# Fitting a helical minibinder to a plant Ty1/copia protein

How should a binder cover a surface where oily side chains sit beside positive charges? This site, on a reverse transcriptase Ty1/copia-type domain-containing protein from flowering plants (Mesangiospermae), mixed methionines, leucines and a tyrosine with several lysines. Lysine poses the problem in miniature, since its stem is hydrocarbon and its tip is charged.

The target sequence: MDTCKEASTPMGTSCYLDKDESGKGVNETMFRGMIGSLLYLTASRPDIMQSVCVCARYQANPKESHLTAVKRILKYLKGTSSFGL

The starting minibinder, 69 residues long: DERERALRRMKNSINIIKDYLREKGDYRALRRFKKAASRYLNLAKKSKSVAEIKRYELYALVAFVDAIQ

Backbone model:
Amino acid sequence: MDTCKEASTPMGTSCYLDKDESGKGVNETMFRGMIGSLLYLTASRPDIMQSVCVCARYQANPKESHLTAVKRILKYLKGTSSFGL
Amino acid sequence: DERERALRRMKNSINIIKDYLREKGDYRALRRFKKAASRYLNLAKKSKSVAEIKRYELYALVAFVDAIQ
């Protein structure tokens, strides 16, 4: 059963990624670097911890759907007043 | 030292992204990313702490995402 209902990534926790085996791959080194930077930030931003950890599961064979999830986290961070710009 | 290592890591991350965009042929995104990343790298070079350098690297990642929308 498909029970994933969309809520905002920073507010919702019910949408999970999968391996997306048929999806187009993305550069692994780039994706791992992005995950590393986000994991550093979770120490001060618990609101993104679950989203980052889910994405981190796919560092070995990242797909465009996984990169899209990372983009949502980054856009959320850009939109918050605590981003530190 | 650790500050110099963090700067080199940031430069490497930027270069990896530039190579990715060049390989994809997305030259508009490449130009936009290069402009933003250069600004953040200059700010990072002036930074006194590793934490600030890592923050500027994160800003460069946001710039990459903005460039490929």

All structures, and the effect of every swap, were predicted by computer rather than measured. The binder met the target with helices 1 and 3. A script made each variant from the parent, the best design up to that point, and swaps were carried forward only when the variant improved on it.

## D to K at position 66

Swapping D to K at position 66, on helix 3, was predicted to be helpful, and this variant became the parent. Binder D66 had formed a salt bridge with target K78, whereas K66 put a like charge near it. Trading attraction for repulsion is normally costly, so these contacts did not explain the gain.

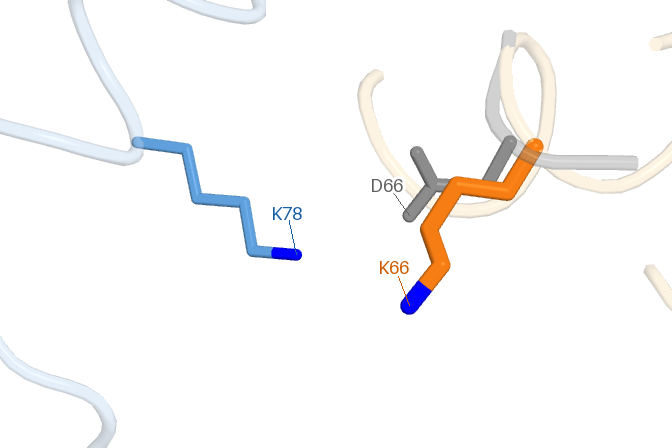
D to K at position 66 beside target K78, with the old side chain in gray, the new one in orange and the target residue in blue. Dashes in these pictures mark polar contacts in a single prediction; some don't hold up in repeat predictions, and the text doesn't count them.

## I to M at position 68

Changing I to M at position 68 was expected to hurt. Both side chains rested against target K71 from the end of helix 3. Methionine's greater flexibility may have carried a cost, but the unchanged contact offered no clear reason.

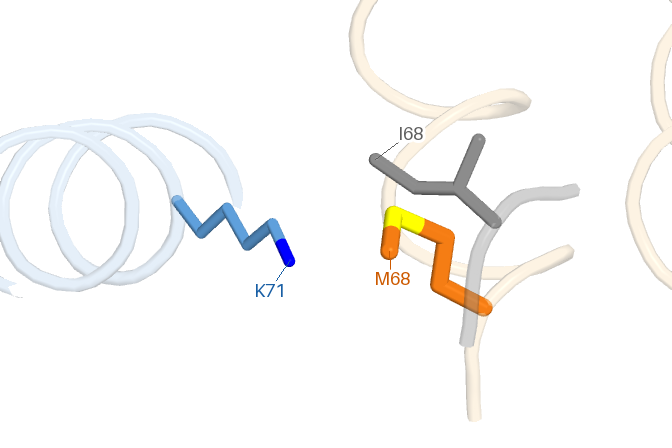
I to M at position 68, with target K71.

## Y to V at position 20

On helix 1, Y to V at position 20 was predicted to be very harmful. The tyrosine had lain against target N27 and M30, and with valine the binder could not be placed reliably. A short, branched side chain probably could not cover the same surface.

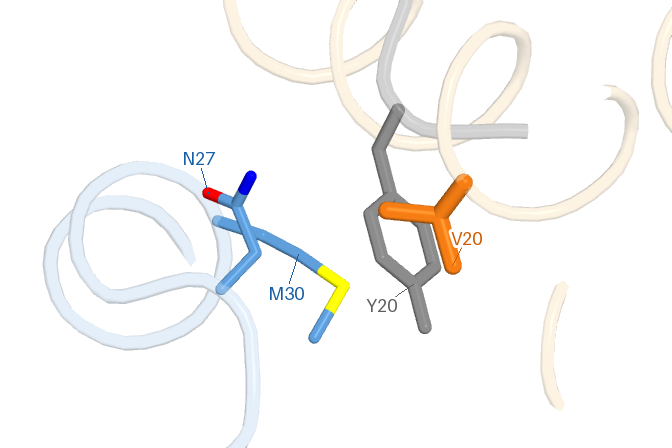
Y to V at position 20, with target N27 and M30.

## Y to D at position 20

The swap of Y to D at position 20 was expected to hurt, though less than valine. Aspartate kept contact with target N27 and M30 and added a hydrogen bond to N27. That bond apparently did not make up for losing the ring, a better chemical match for methionine than a carboxylate.

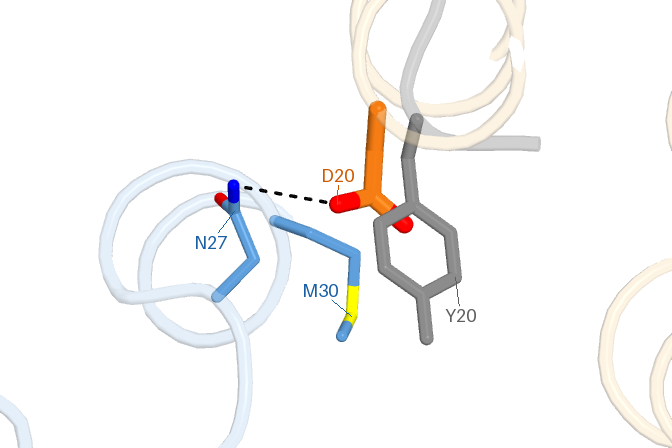
Y to D at position 20, with target N27 and M30.

## L to F at position 58

Going from L to F at position 58 was predicted to be severely harmful. This helix 3 leucine had nestled against target L41 and L77, and the variant had no dependable binding arrangement. Phenylalanine is also hydrophobic, which suggested that its size or shape was the trouble.

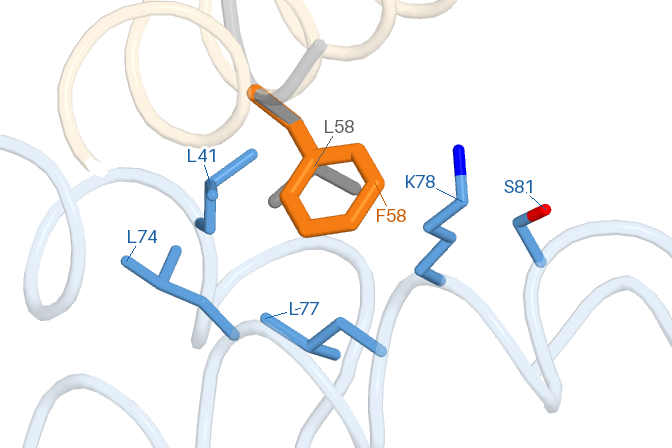
L to F at position 58, with target L41, L74, L77, K78 and S81.

## Y to H at position 56 and Y to R at position 59

Together, Y to H at position 56 and Y to R at position 59, both on helix 3, were expected to hurt. Position 56 made no consistent target contact before or after. Binder Y59 had only grazed target S81, while R59 lay against target F83 and hydrogen-bonded to its backbone. Binder V62 also reached F83, but binder I68 lost touch with target K71. Neither swap could be blamed individually.

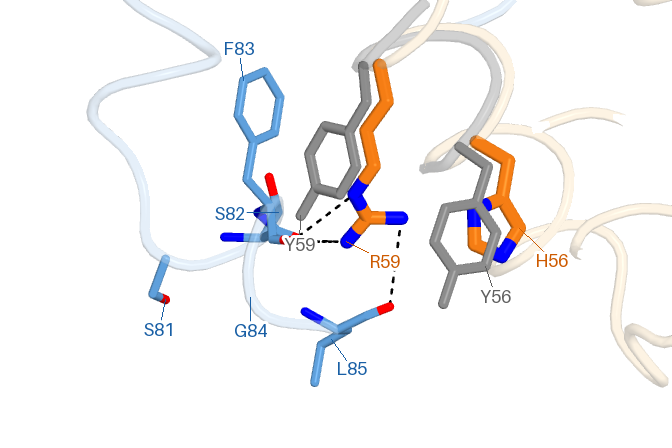
Y to H at position 56 and Y to R at position 59, with target S81 through L85.

## L to Y at position 58

The variant with L to Y at position 58 was expected to hurt binding badly. Leucine's fit against target L41 and L77 gave way to an uncertain placement of the whole binder. With phenylalanine and tyrosine faring alike, this spot seemed unable to accommodate an aromatic ring.

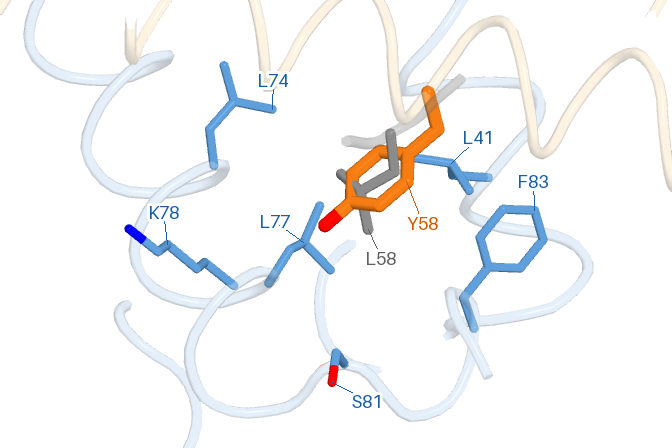
L to Y at position 58, with target L41, L74, L77, K78, S81 and F83.

## A to L at position 6

Early in helix 1, A to L at position 6 was predicted to be very harmful. Alanine had just brushed target Y40, and leucine left no reliable complex to inspect. A light contact need not mean spare room, and the larger side chain may have crowded the ring.

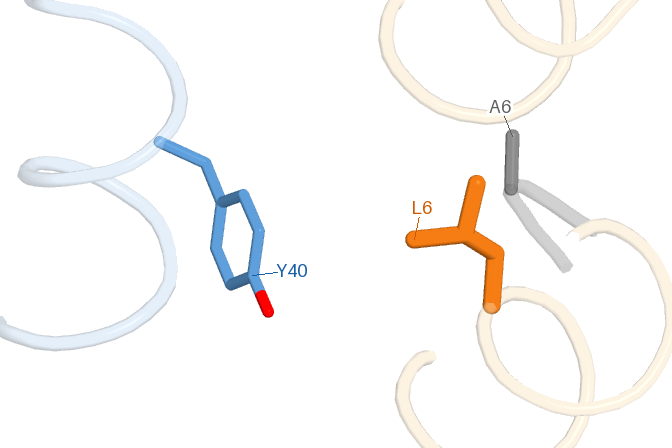
A to L at position 6, with target Y40.

## S to T at position 13

Swapping S to T at position 13, on helix 1, was predicted to be harmful. Serine had hydrogen-bonded to target S37, but threonine found no lasting partner. Binder R9, K54 and L58 also lost contacts with target G36, L41 and L77, respectively, although binder L61 gained one with target M34. The added methyl group may have disturbed the fit across both helices.

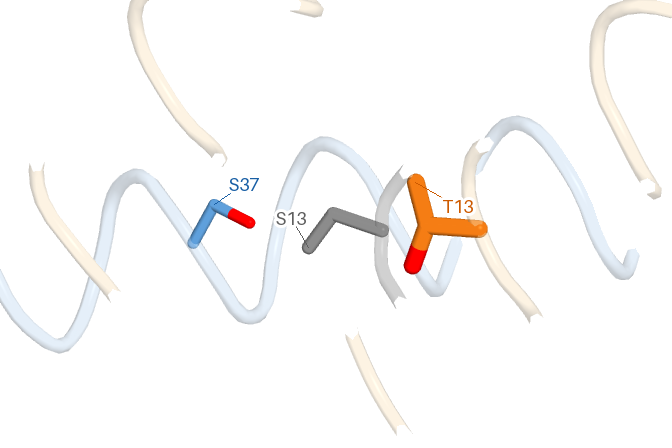
S to T at position 13, with target S37.

## R to V at position 9 and Y to H at position 20

Combining R to V at position 9 with Y to H at position 20 was expected to hurt greatly. On helix 1, R9 had hydrogen-bonded to the backbone of target G36 and leaned on target Y40, while Y20 had covered target N27 and M30. The variant could not be positioned with confidence, and either swap or both might have been responsible.

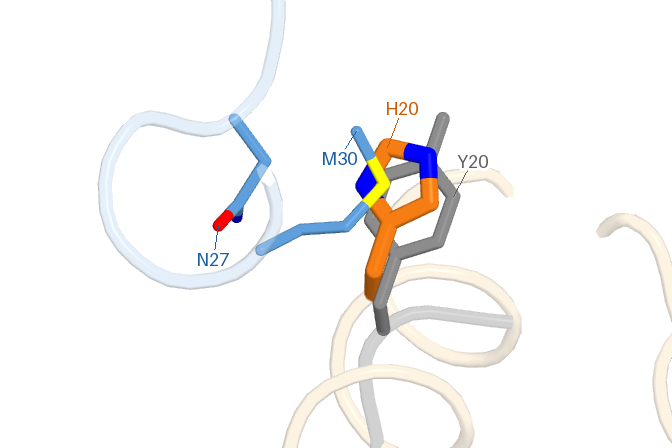
Y to H at position 20, with target N27 and M30.

## K to L at position 54

On helix 3, K to L at position 54 was predicted to be highly harmful, leaving the binding geometry unresolved. The lysine had stretched along target Y40 and L41. Its long, slender chain may have fitted there in a way that branched leucine could not.

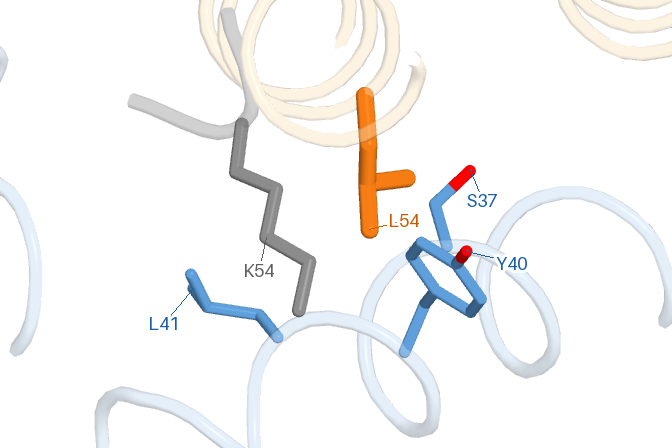
K to L at position 54, with target S37, Y40 and L41.

## F to L at position 64

Changing F to L at position 64 was expected to hurt a great deal. From helix 3, the ring had touched target M30 and M34, and without it no convincing complex emerged. Aromatic rings pair well with methionine sulfur, and leucine probably lacked both that chemistry and the necessary breadth.

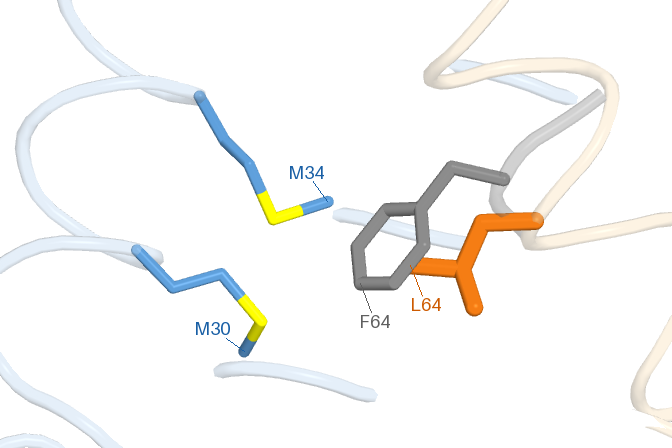
F to L at position 64, with target M30 and M34.

## R to L at position 9

The single swap of R to L at position 9 was predicted to be very harmful, and the binder's placement became uncertain. Arginine had offered both a hydrogen bond to the backbone of target G36 and a long surface against target Y40. Leucine's side chain cannot donate that bond and may also have lacked the reach.

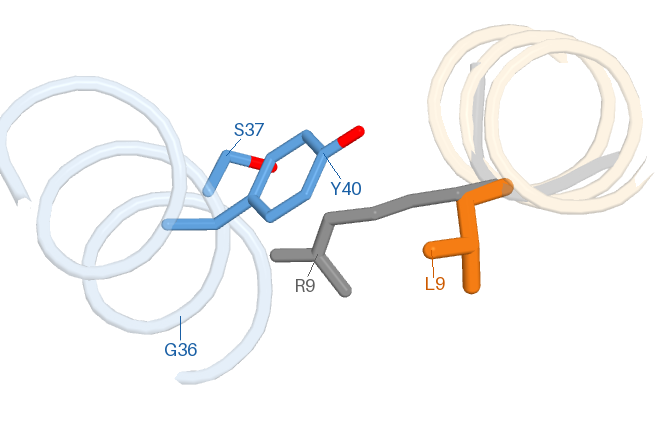
R to L at position 9, overlaid on the parent's pose, with target G36, S37 and Y40.

## L to Y at position 58 and I to M at position 68

Pairing L to Y at position 58 with I to M at position 68 was expected to hurt severely. The parent's L58 had met target L41 and L77, and its I68 had met target K71, but the variant settled into no trustworthy arrangement. Each swap had been unfavorable alone, and the tyrosine by itself had been enough for a large setback.

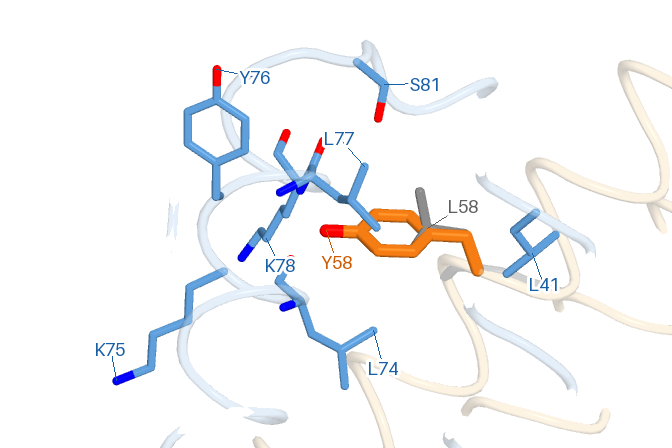
L to Y at position 58, overlaid on the parent's pose, with target L41, L74 through K78, and S81.

## A to R at position 6 and R to F at position 39

Making A to R at position 6 alongside R to F at position 39 was predicted to be very harmful, with no reliable placement. Binder A6 had skimmed target Y40, while binder R39, on helix 2, had no regular target partner. Crowding at position 6 would fit the earlier leucine result, though the helix 2 swap could also have contributed.

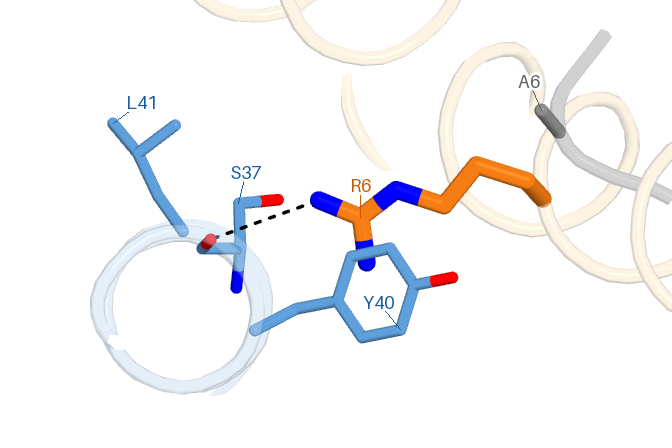
A to R at position 6, with target S37, Y40 and L41.

## V to I at position 65 and I to E at position 68

Near the end of helix 3, V to I at position 65 and I to E at position 68 were together expected to help, and both entered the parent. Isoleucine kept valine's contact with target K71 and extended to target L74. Glutamate turned a nonpolar contact with K71 into a salt bridge. Both made chemical sense, but neither was tested alone.

The binder also shifted. Its I17 reached target M30, its Y20 reached target L67, and its K24 approached the like charge of target K71. Meanwhile, binder R9 let go of target G36 and Y40, and binder S13 lost its hydrogen bond to target S37.

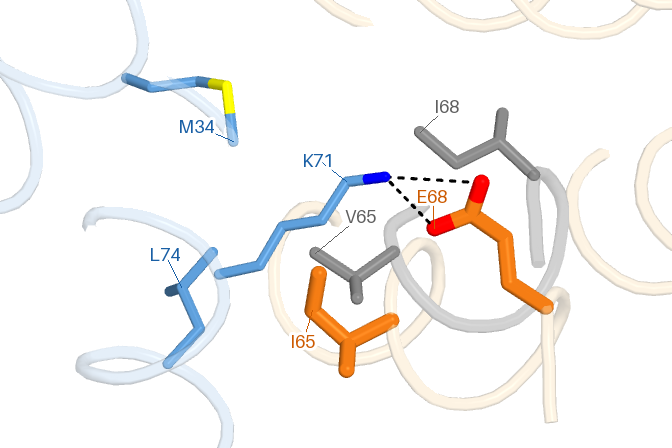
V to I at position 65 and I to E at position 68, with target M34, K71 and L74.

## V to D at position 62

In the middle of helix 3, V to D at position 62 was predicted to be harmful. Valine had rested on target K78, and aspartate kept that contact while adding a salt bridge. Binder F64 gained contact with target M30 and binder K66 moved near target K78, while the recent contacts of binder I17, Y20 and K24 disappeared. The cost of partly burying a carboxylate may have outweighed the bridge.

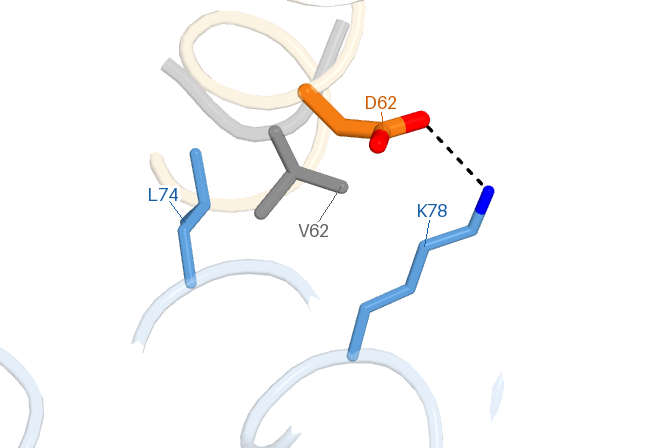
V to D at position 62, with target L74 and K78.

## E to F at position 57

Swapping E to F at position 57, on helix 3, was expected to help, and it was kept. Glutamate had scarcely reached target S37, whereas phenylalanine lay against target S37, Y40 and L41, plausibly covering a largely nonpolar patch that suited a ring better than a charge.

The binder shifted again, bringing its A6 and R9 against target Y40 and restoring the hydrogen bond from its S13 to target S37. Binder I17, Y20 and K24 moved away from target M30, L67 and K71, respectively.

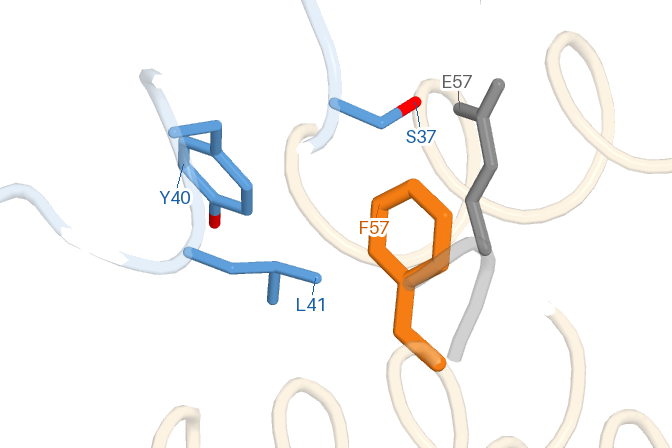
E to F at position 57, with target S37, Y40 and L41.

## The resulting design

The best design overall: DERERALRRMKNSINIIKDYLREKGDYRALRRFKKAASRYLNLAKKSKSVAEIKRYFLYALVAFIKAEQ

It carried E to F at position 57, V to I at position 65, D to K at position 66 and I to E at position 68. Together these swaps were predicted to be very helpful relative to the start, and the interface was modelled with confidence.

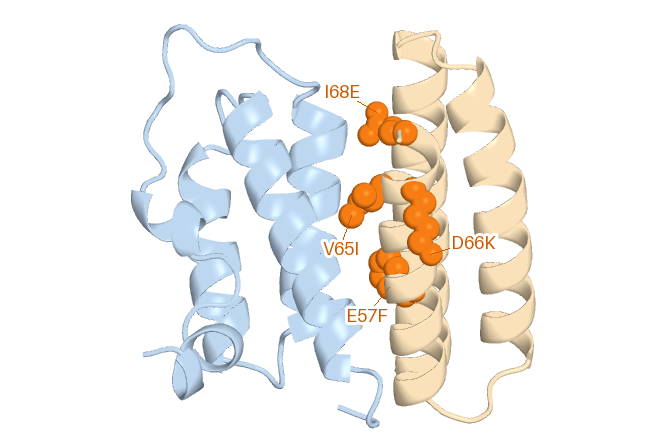
The whole final complex, with the target in pale blue, the binder in pale orange and the side chains that differ from the start as orange spheres.

## What this target wants from a binder

The predictions favored aromatic rings over two patches: binder Y20 and F64 around target M30, with F64 also reaching target M34, and binder F57 against target Y40 and L41. Along the target helix running through K71, L74, L77 and K78, the best design used aliphatic side chains, namely L58, L61, V62 and I65.

Around target S37 and Y40, the predictions preferred small binder residues at positions 6 and 13 and long, flexible ones, R and K, at positions 9 and 54. They also favored E68 opposite target K71, at least in company with I65, and K over D at position 66, for reasons the contacts left unexplained.

The swaps to avoid, by these predictions, were rings at position 58, smaller side chains at 20 or 64, extra bulk at 6 or 13, leucine at 9 or 54, methionine at 68 and aspartate at 62. A new hydrogen bond or salt bridge was no guarantee of a predicted gain, particularly when it came at the expense of a well-fitted hydrophobic side chain.